# Mutating a nanobody against TsaE

The target is the tRNA threonylcarbamoyladenosine biosynthesis protein TsaE from Phycisphaerae.

Target sequence: MESRMTIMNNEQETLDAAINFAKQLTPPAVILLEGELGAGKTCFVRGMCEGLGGDPRQVSSPTFSIMQEYEVVSAGRLVHIDAYRLSGEDELATIGWDELLEDKNVVIAIEWPSRIKNALPPDSLTIQLEHIDIQTRELLINV

Starting nanobody, numbered sequentially along the chain: QVQLQESGGGLVQPGGSLRLSCAASGTILEGNPLGWYRQAPGKERELVASITSLGDPNYAESVEGRFTISRDNVKNTLYLQMNSLKPEDTAMYYCRDFETDSWGQGTQVTVSS

The two are predicted to dock like this:
């Protein structure tokens, strides 16, 4: 996947970009969502869920649960991790991280991936979401 | 109030075809993500086909190549064309509008010789 940059002028355009991105995914895949608070990371996961054939309304921030799984059609599941609340990489065993990485039919979306950077697979895909102004976001996809 | 009503179910022999319809009122289906679920006796309800808000279809592996999801925006109706039906396709079929979180009451499909 080549590096691409897209300007998004509202939340719907973020959803649309995520739908189109997820249509091209082949499990297994690990997707790293980078961006400041309010940059649209959870909205991007919602679009990913829809693009994989699932109900996008399932998606919410996994603030207290750290990890949520969503039923989708194009993969066995979409796993959504918010690493912000992890105390470090030592907590990854408690959520079954090694088992997740062995699953050949999973798409994993990780918010705040820098908190666990030493545990991330080398073939992870990075999605950078940056504020431009109140309503505008910049999406950069890096392979 | 949003109402979804399925129709087109029935009894069919293995290898046969059926077309399910889901007519909507109180909402416009165009631009909404939509799905078809099924529930066989004693099993959990499962998503078998969906169409994104952008119009892209997705299918469960068990129905890929046999089922086609589509939408008629003029009639405000979602369809499921089911070909090469098998006994394991026997189930109650439900349509769902994900945007409004609305379900139909279901239509029975029975595949039996």
């Amino acid at each position: 996947m080549e590096s691409r940059m897209t300007i998004m002028n509202n939340e719907q355009e973020t959803l649309d970009a995520a739908i189109n991105f997820a249509k091209q995914l082949t499990p297994p895949a690990v997707i790293l969502l980078e961006g400041e608070l309010g940059a649209g990371k959870t909205c991007f996961v919602r679009g990913m869920c829809e693009g994989l054939g699932g109900d996008p309304r399932q998606v919410s921030s996994p603030t207290f649960s750290i990890m949520q799984e969503y039923e989708v059609v194009s993969a066995g599941r979409l796993v959504h991790i918010d690493a912000y609340r992890l105390s470090g990489e030592d907590e990854l065993a408690t959520i079954g991280w090694d088992e997740l990485l062995e699953d050949k039919n999973v798409v994993i979306a990780i918010e705040w991936p820098s908190r666990i950077k030493n545990a991330l697979p080398p073939d992870s895909l990075t999605i950078q979401l940056e504020h431009i102004d109140i309503q505008t976001r910049e999406l950069l996809i890096n392979v | 109030q949003v109402q979804l009503q399925e129709s087109g179910g029935g009894l069919v022999q293995p290898g046969g075809s059926l077309r399910l319809s889901c007519a909507a009122s109180g909402t416009i289906l165009e631009g909404n993500p939509l799905g078809w679920y099924r529930q066989a006796p004693g099993k959990e309800r499962e998503l078998v086909a969906s169409i994104t808000s952008l119009g892209d279809p997705n299918y469960a592996e068990s129905v890929e190549g046999r089922f086609t999801i589509s939408r008629d925006n003029v009639k405000n109706t979602l369809y499921l064309q089911m070909n090469s039906l098998k006994p394991e396709d026997t189930a109650m079929y439900y349509c769902r509008d994900f945007e409004t979180d609305s379900w139909g009451q279901g239509t029975q499909v029975t595949v039996s010789s």

Nothing here was measured: every structure and every effect on binding is a model's prediction.

## Mutant 1: L54F

Q: L54F puts an aromatic ring in place of Leu54 in the binder's CDR2. The starting nanobody has no reliable placement on the target, so the leucine has no known partners. Is this mutant predicted to bind worse than the parent sequence?

A: Yes, worse. The mutant cannot be placed reliably either, so no contact explains the decline. The parent sequence stays.

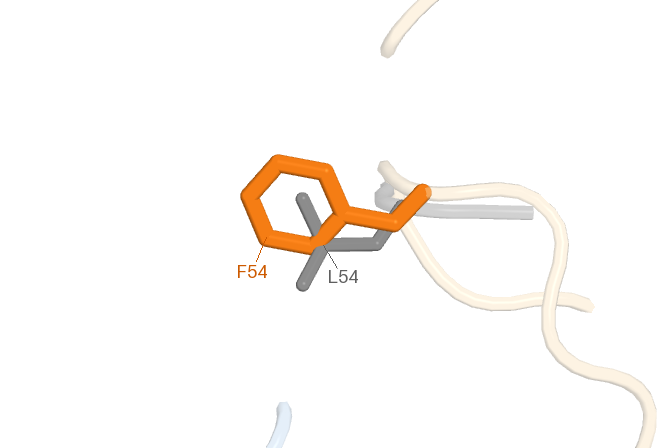
L54F with the designs superimposed and no target residue near enough to draw; close-ups show the old side chain in gray, the new in orange and target residues in blue. Here and below, any dashes link polar atoms that lie close in one sampled model; only those that persist from model to model count as bonds in the text.

## Mutant 2: N58Y/F98H

Q: N58Y/F98H enlarges the binder's Asn58 in CDR2 and trades Phe98 in CDR3 for a more polar ring. Neither original residue has dependable contacts. Does the mutant retain less predicted affinity than the parent sequence?

A: Yes, it retains less. Its position on the target remains uncertain, and the effects of the two mutations cannot be separated. Both are dropped.

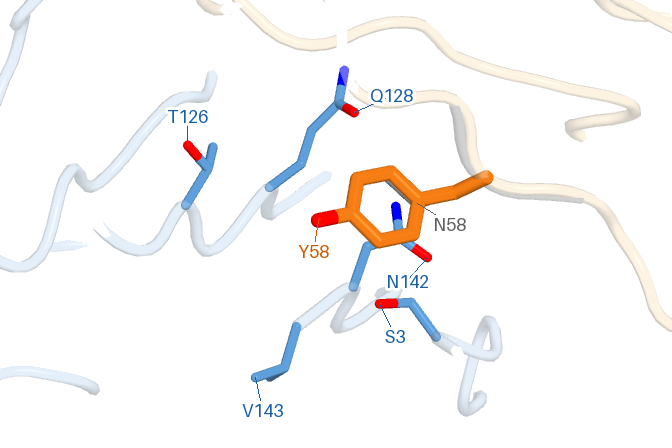
N58Y with the designs superimposed, shown with target Ser3, Thr126, Gln128, Asn142 and Val143.

## Mutant 3: D101N

Q: D101N turns the acid of the binder's Asp101, a CDR3 residue with no established partner, into a neutral amide. Does it undermine the parent sequence's predicted binding?

A: No, it improves on it greatly. The nanobody now settles into a defined position, with Asn101 against the target's Arg57. Losing a negative charge beside an arginine is not an obvious gain, so this contact alone does not explain the result; the amide may instead favor a better shape for CDR3. D101N enters the parent sequence.

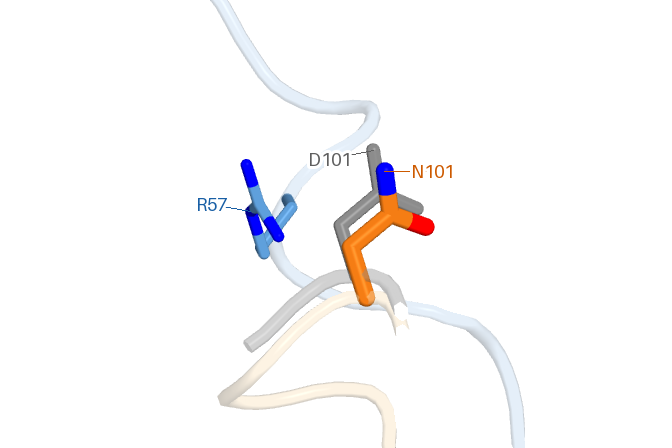
D101N shown with target Arg57.

## Mutant 4: D56G/F98L

Q: The binder's Asp56 in CDR2 forms a salt bridge with target Lys23, while its Phe98 rests on target Asp55 and Pro56. What is the predicted binding verdict on D56G/F98L?

A: Strongly unfavorable, and the complex loses its defined arrangement. Glycine cannot form the salt bridge, and leucine lacks the flat face that an aromatic ring offers a proline. Either loss could be responsible, and neither mutation is kept.

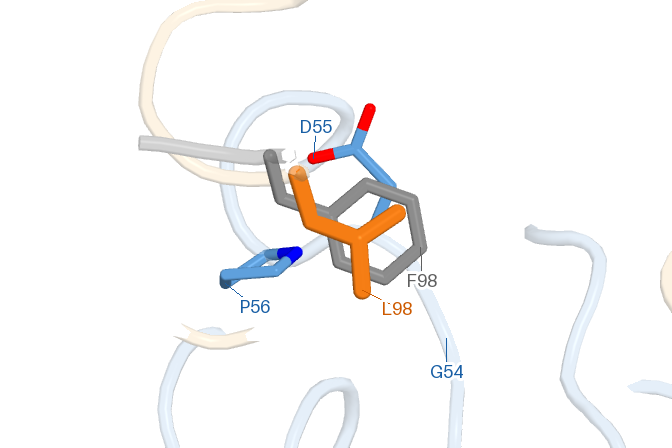
F98L with the designs superimposed, shown with target Gly54, Asp55 and Pro56.

## Mutant 5: N58H

Q: The binder's Asn58 touches target Gly53 and Val73 and hydrogen-bonds to Ser74. Claim: N58H makes a better predicted binder than the parent sequence. Agree or disagree?

A: Disagree; it is predicted to bind far worse, with no trustworthy placement. Histidine can also form hydrogen bonds, but its ring is larger than an amide and may crowd these target loops. Asn58 stays for the next mutant.

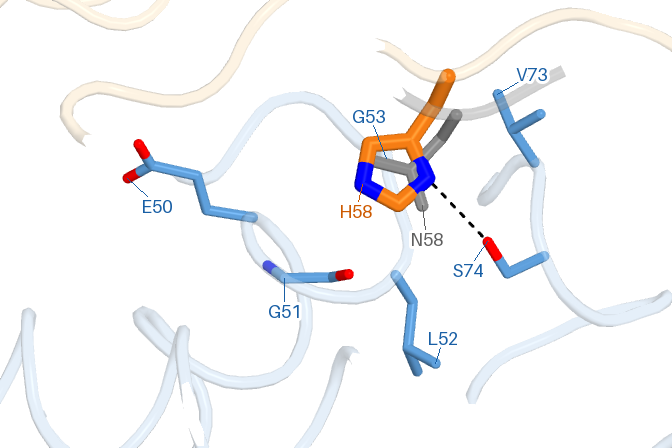
N58H shown with target Glu50, Gly53, Val73 and Ser74 among its neighbors.

## Mutant 6: T100N

Q: T100N exchanges one small polar residue for another in the binder's CDR3, where Thr100 only grazes target Arg57. Is the mutant expected to bind worse than the parent sequence?

A: No, they are comparable. Asn100 makes no lasting contact with the target, which suggests that the threonine's light touch contributes little. The parent sequence is unchanged.

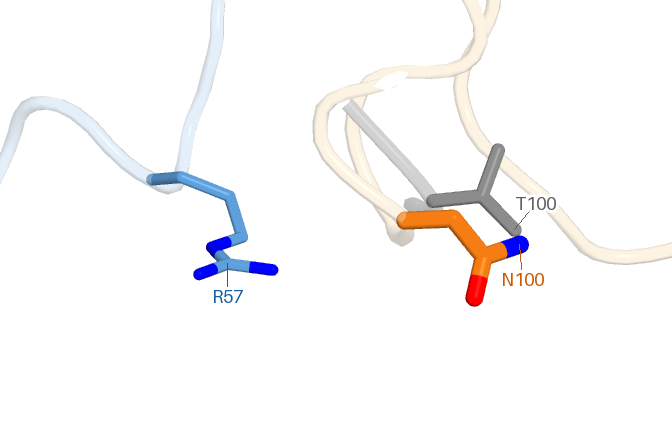
T100N shown with target Arg57.

## Mutant 7: E99K

Q: E99K reverses the charge of the binder's Glu99, a CDR3 residue that brushes target Arg57. Does the mutant retain less computed affinity than the parent sequence?

A: Yes, much less, and it no longer docks convincingly. Charges act beyond direct contact, so the glutamate may help attract Arg57 while a lysine would repel it. Glu99 is retained.

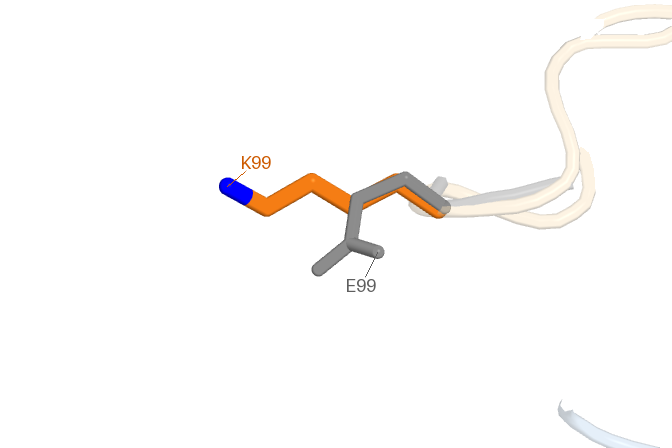
E99K with the designs superimposed and no target residue near enough to draw.

## Mutant 8: T52D/F98W

Q: The binder's Thr52 in CDR2 sits against target Ile19 and Glu50, and its Phe98 lies on target Asp55 and Pro56. Does T52D/F98W undermine what the parent sequence does well in the model?

A: Yes, severely, leaving no reliable complex. Asp52 would bring a negative charge beside both an acid and a hydrophobic side chain, while Trp98 needs more room than phenylalanine. This mutant alone cannot show which matters, and the pair is discarded.

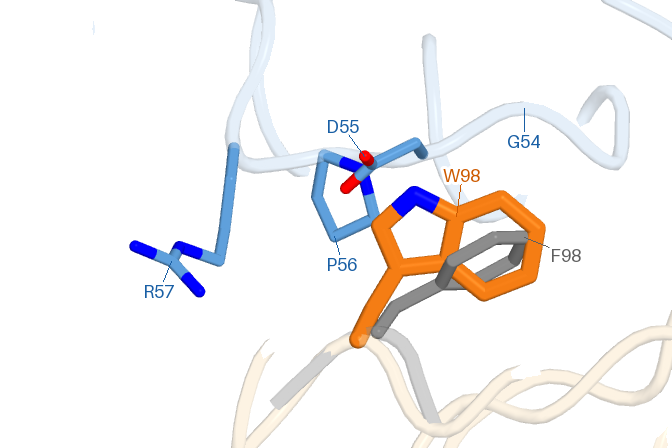
F98W with the designs superimposed, shown with target Gly54, Asp55, Pro56 and Arg57.

## Mutant 9: Y59M

Q: Y59M puts a flexible, nonpolar chain in place of the binder's Tyr59, a CDR2 residue in marginal contact with target Val73. What is the predicted binding verdict?

A: Unfavorable: much weaker binding, with no settled position on the target. So slight a contact hardly accounts for the loss; the tyrosine may help hold the binder's own structure in shape. The mutation is set aside.

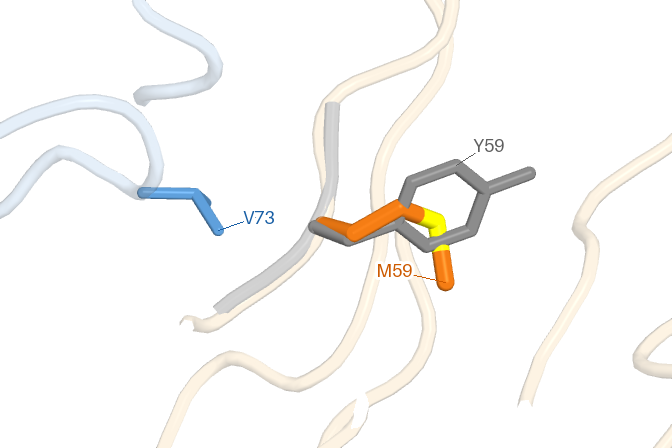
Y59M with the designs superimposed, shown with target Val73.

## Mutant 10: F98W

Q: F98W now comes alone, enlarging the binder ring that rests on target Asp55 and Pro56. Claim: this mutant is a better predicted binder than the parent sequence. Agree or disagree?

A: Agree, it is predicted to bind better. Trp98 keeps both partners and also reaches target Gly54. Its broader ring probably covers more of this stretch, enough to outweigh a lost hydrogen bond from the binder's Ser50 to the backbone of target Gly53. The result also points to T52D as the likely problem in mutant 8. F98W joins D101N in the parent sequence.

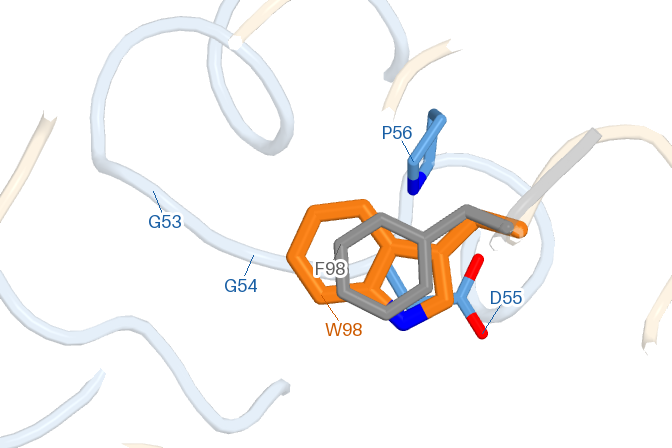
F98W shown with target Gly53, Gly54, Asp55 and Pro56.

## Mutant 11: T52L

Q: T52L places a larger, hydrophobic residue where the binder's Thr52 meets target Ile19 and Glu50. Is the mutant predicted to bind worse than the parent sequence?

A: Yes, far worse, and its placement becomes uncertain. Leucine might suit Ile19, but it adds bulk and removes a hydroxyl beside Glu50. Together with the aspartate mutant, this suggests a tight site that prefers something small, polar and uncharged. Thr52 remains.

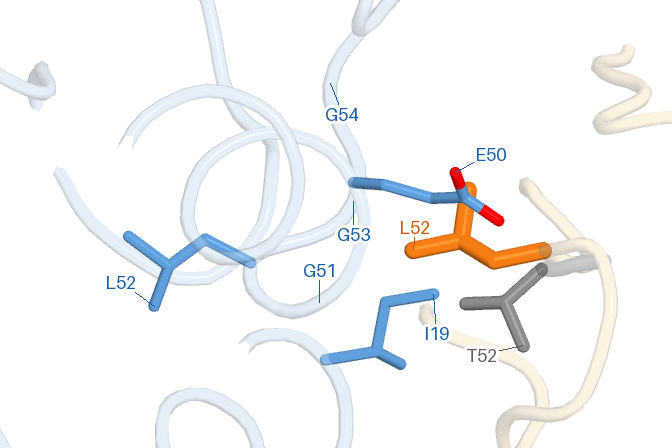
T52L with the designs superimposed, shown with target Ile19 and the stretch from Glu50 to Gly54.

## Mutant 12: Y59T

Q: Y59T replaces the binder's Tyr59, which just reaches target Val73, with a short side chain that also carries a hydroxyl. Does the mutant retain less predicted affinity than the parent sequence?

A: No, it holds more. Thr59 touches Val73 just as lightly, and the new contacts appear elsewhere. The binder's framework residue Leu47 now meets target Glu71, and its Ser50 regains the hydrogen bond to the Gly53 backbone. Threonine may let this face of the nanobody seat better, in a way that methionine does not. Y59T is carried forward.

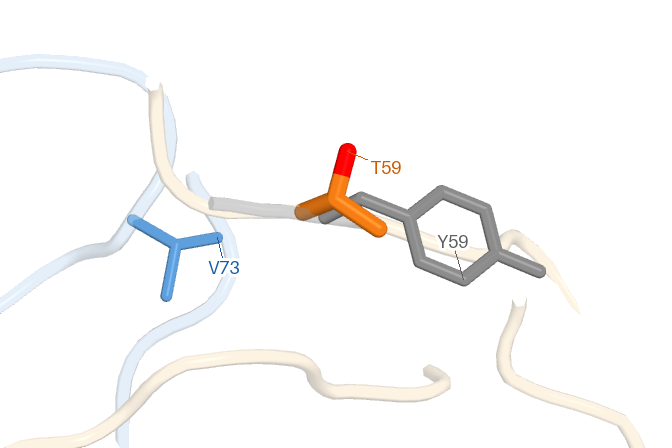
Y59T shown with target Val73.

## Mutant 13: S50D/R96K

Q: The binder's Ser50 in CDR2 lies against target Gly53 and hydrogen-bonds to its backbone, while its Arg96 in CDR3 forms a salt bridge with target Asp55. Does S50D/R96K undermine the parent sequence's modelled binding?

A: Yes, badly. The nanobody adopts a different position, with Asp50 against target Pro122 and Lys96 lacking a stable partner. Aspartate cannot donate a hydrogen bond as serine does, and lysine keeps arginine's charge but not its reach or geometry. Either could dislodge the binder, and both are dropped.

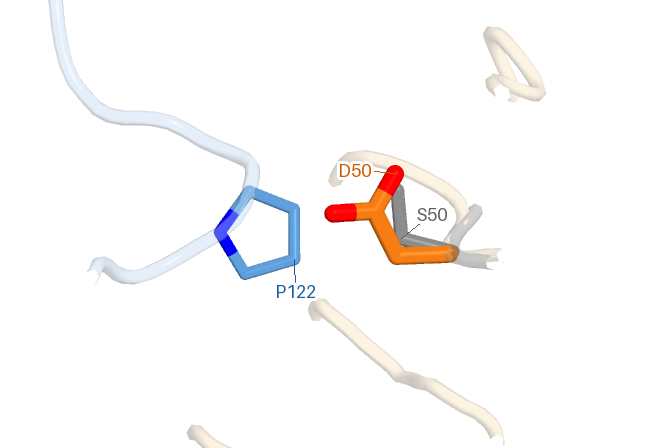
S50D with the designs superimposed, shown with target Pro122.

## Mutant 14: T59I

Q: T59I keeps the branched shape of the binder's Thr59, which skims target Val73, but swaps its hydroxyl for hydrocarbon. What is the predicted binding verdict?

A: Strongly unfavorable. Ile59 has no persistent target contact. The binder's Leu47 also loses target Glu71, Arg96 loses its salt bridge with Asp55, and Trp98 comes off Pro56. Tyrosine and threonine both carry a hydroxyl, whereas methionine and isoleucine do not, so polarity may matter here, although no contact with the target shows why. Thr59 stays.

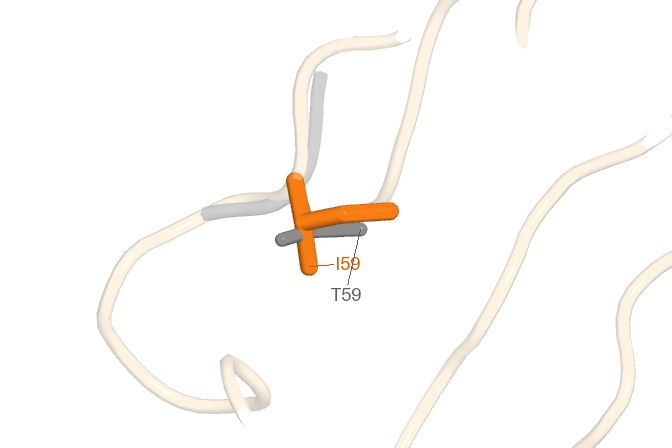
T59I with the designs superimposed and no target residue near enough to draw.

## Mutant 15: I28T/N58G

Q: The binder's Ile28 in CDR1 has no regular target partner, while its Asn58 touches target Gly53 and Val73 and hydrogen-bonds to Ser74. Claim: I28T/N58G makes a better predicted binder than the parent sequence. Agree or disagree?

A: Agree, the model has it binding better. Thr28 likewise stays out of the interface, and Gly58 keeps only a faint contact with Val73, giving up the hydrogen bond. Glycine may relieve crowding, which would fit the poorer mutants carrying histidine or tyrosine here. Neither mutation is tested alone, however, so the credit cannot be assigned. Both are kept.

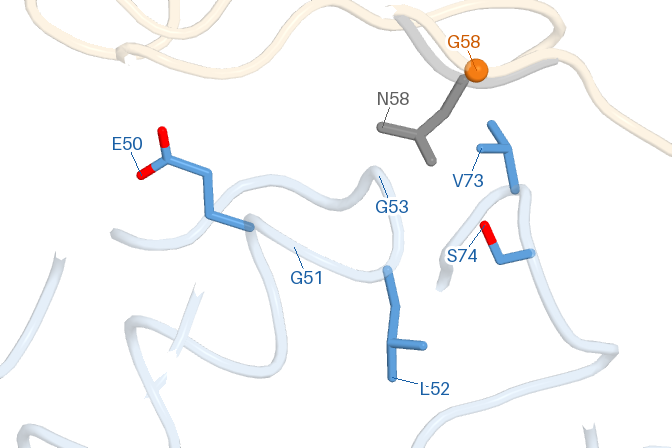
N58G shown with target Glu50, Gly53, Val73 and Ser74 among its neighbors.

## What this target wants from a binder

The best design overall carries I28T/N58G/Y59T/F98W/D101N. It is predicted to bind far better than the starting nanobody, through a confidently modelled interface.

Final sequence: QVQLQESGGGLVQPGGSLRLSCAASGTTLEGNPLGWYRQAPGKERELVASITSLGDPGTAESVEGRFTISRDNVKNTLYLQMNSLKPEDTAMYYCRDWETNSWGQGTQVTVSS

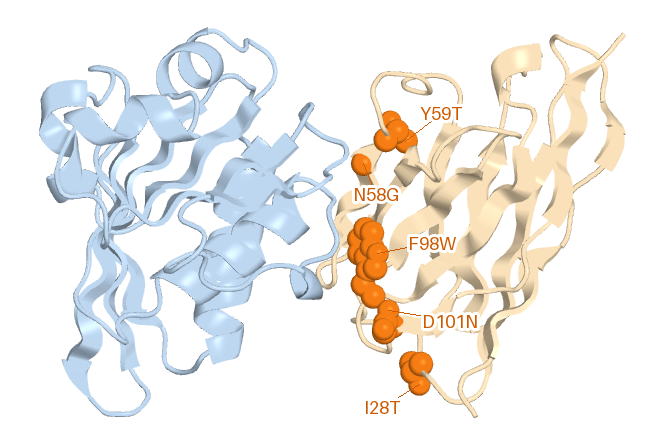
The whole final complex, with the target in pale blue, the binder in pale orange and side chains that differ from the start as orange spheres.

In the binder's CDR3, the predictions favor a broad aromatic ring at position 98, where tryptophan covers target Gly54, Asp55 and Pro56 and makes a backbone hydrogen bond to Arg57. They also favor a neutral amide at 101, which hydrogen-bonds to Arg57 in the final model. Arg96 pairs with target Asp55 despite lying near the like charge of Arg57. Position 99 does much better as glutamate than as lysine, while 100 accepts threonine or asparagine.

In CDR2, the favored design has small hydroxyl-bearing residues: Ser50 at the target's Gly53 backbone, Thr52 against Ile19 and Glu50, and Ser53 hydrogen-bonded to Glu50. The binder's Leu54 rests on the helical target residues Asp16 and Ile19, and its Asp56 pairs with Lys23. On the flanks, the binder's Pro33 meets target Glu50 and Pro56, and Leu47 lies along Glu71 to Val73, with a backbone hydrogen bond to Glu71. Several of these residues are never varied alone, so their roles rest on the modelled contacts.

The predictions argue against bulk or negative charge at binder position 52, rings at 58, positive charge at 99, and methionine or isoleucine at 59, where threonine does best.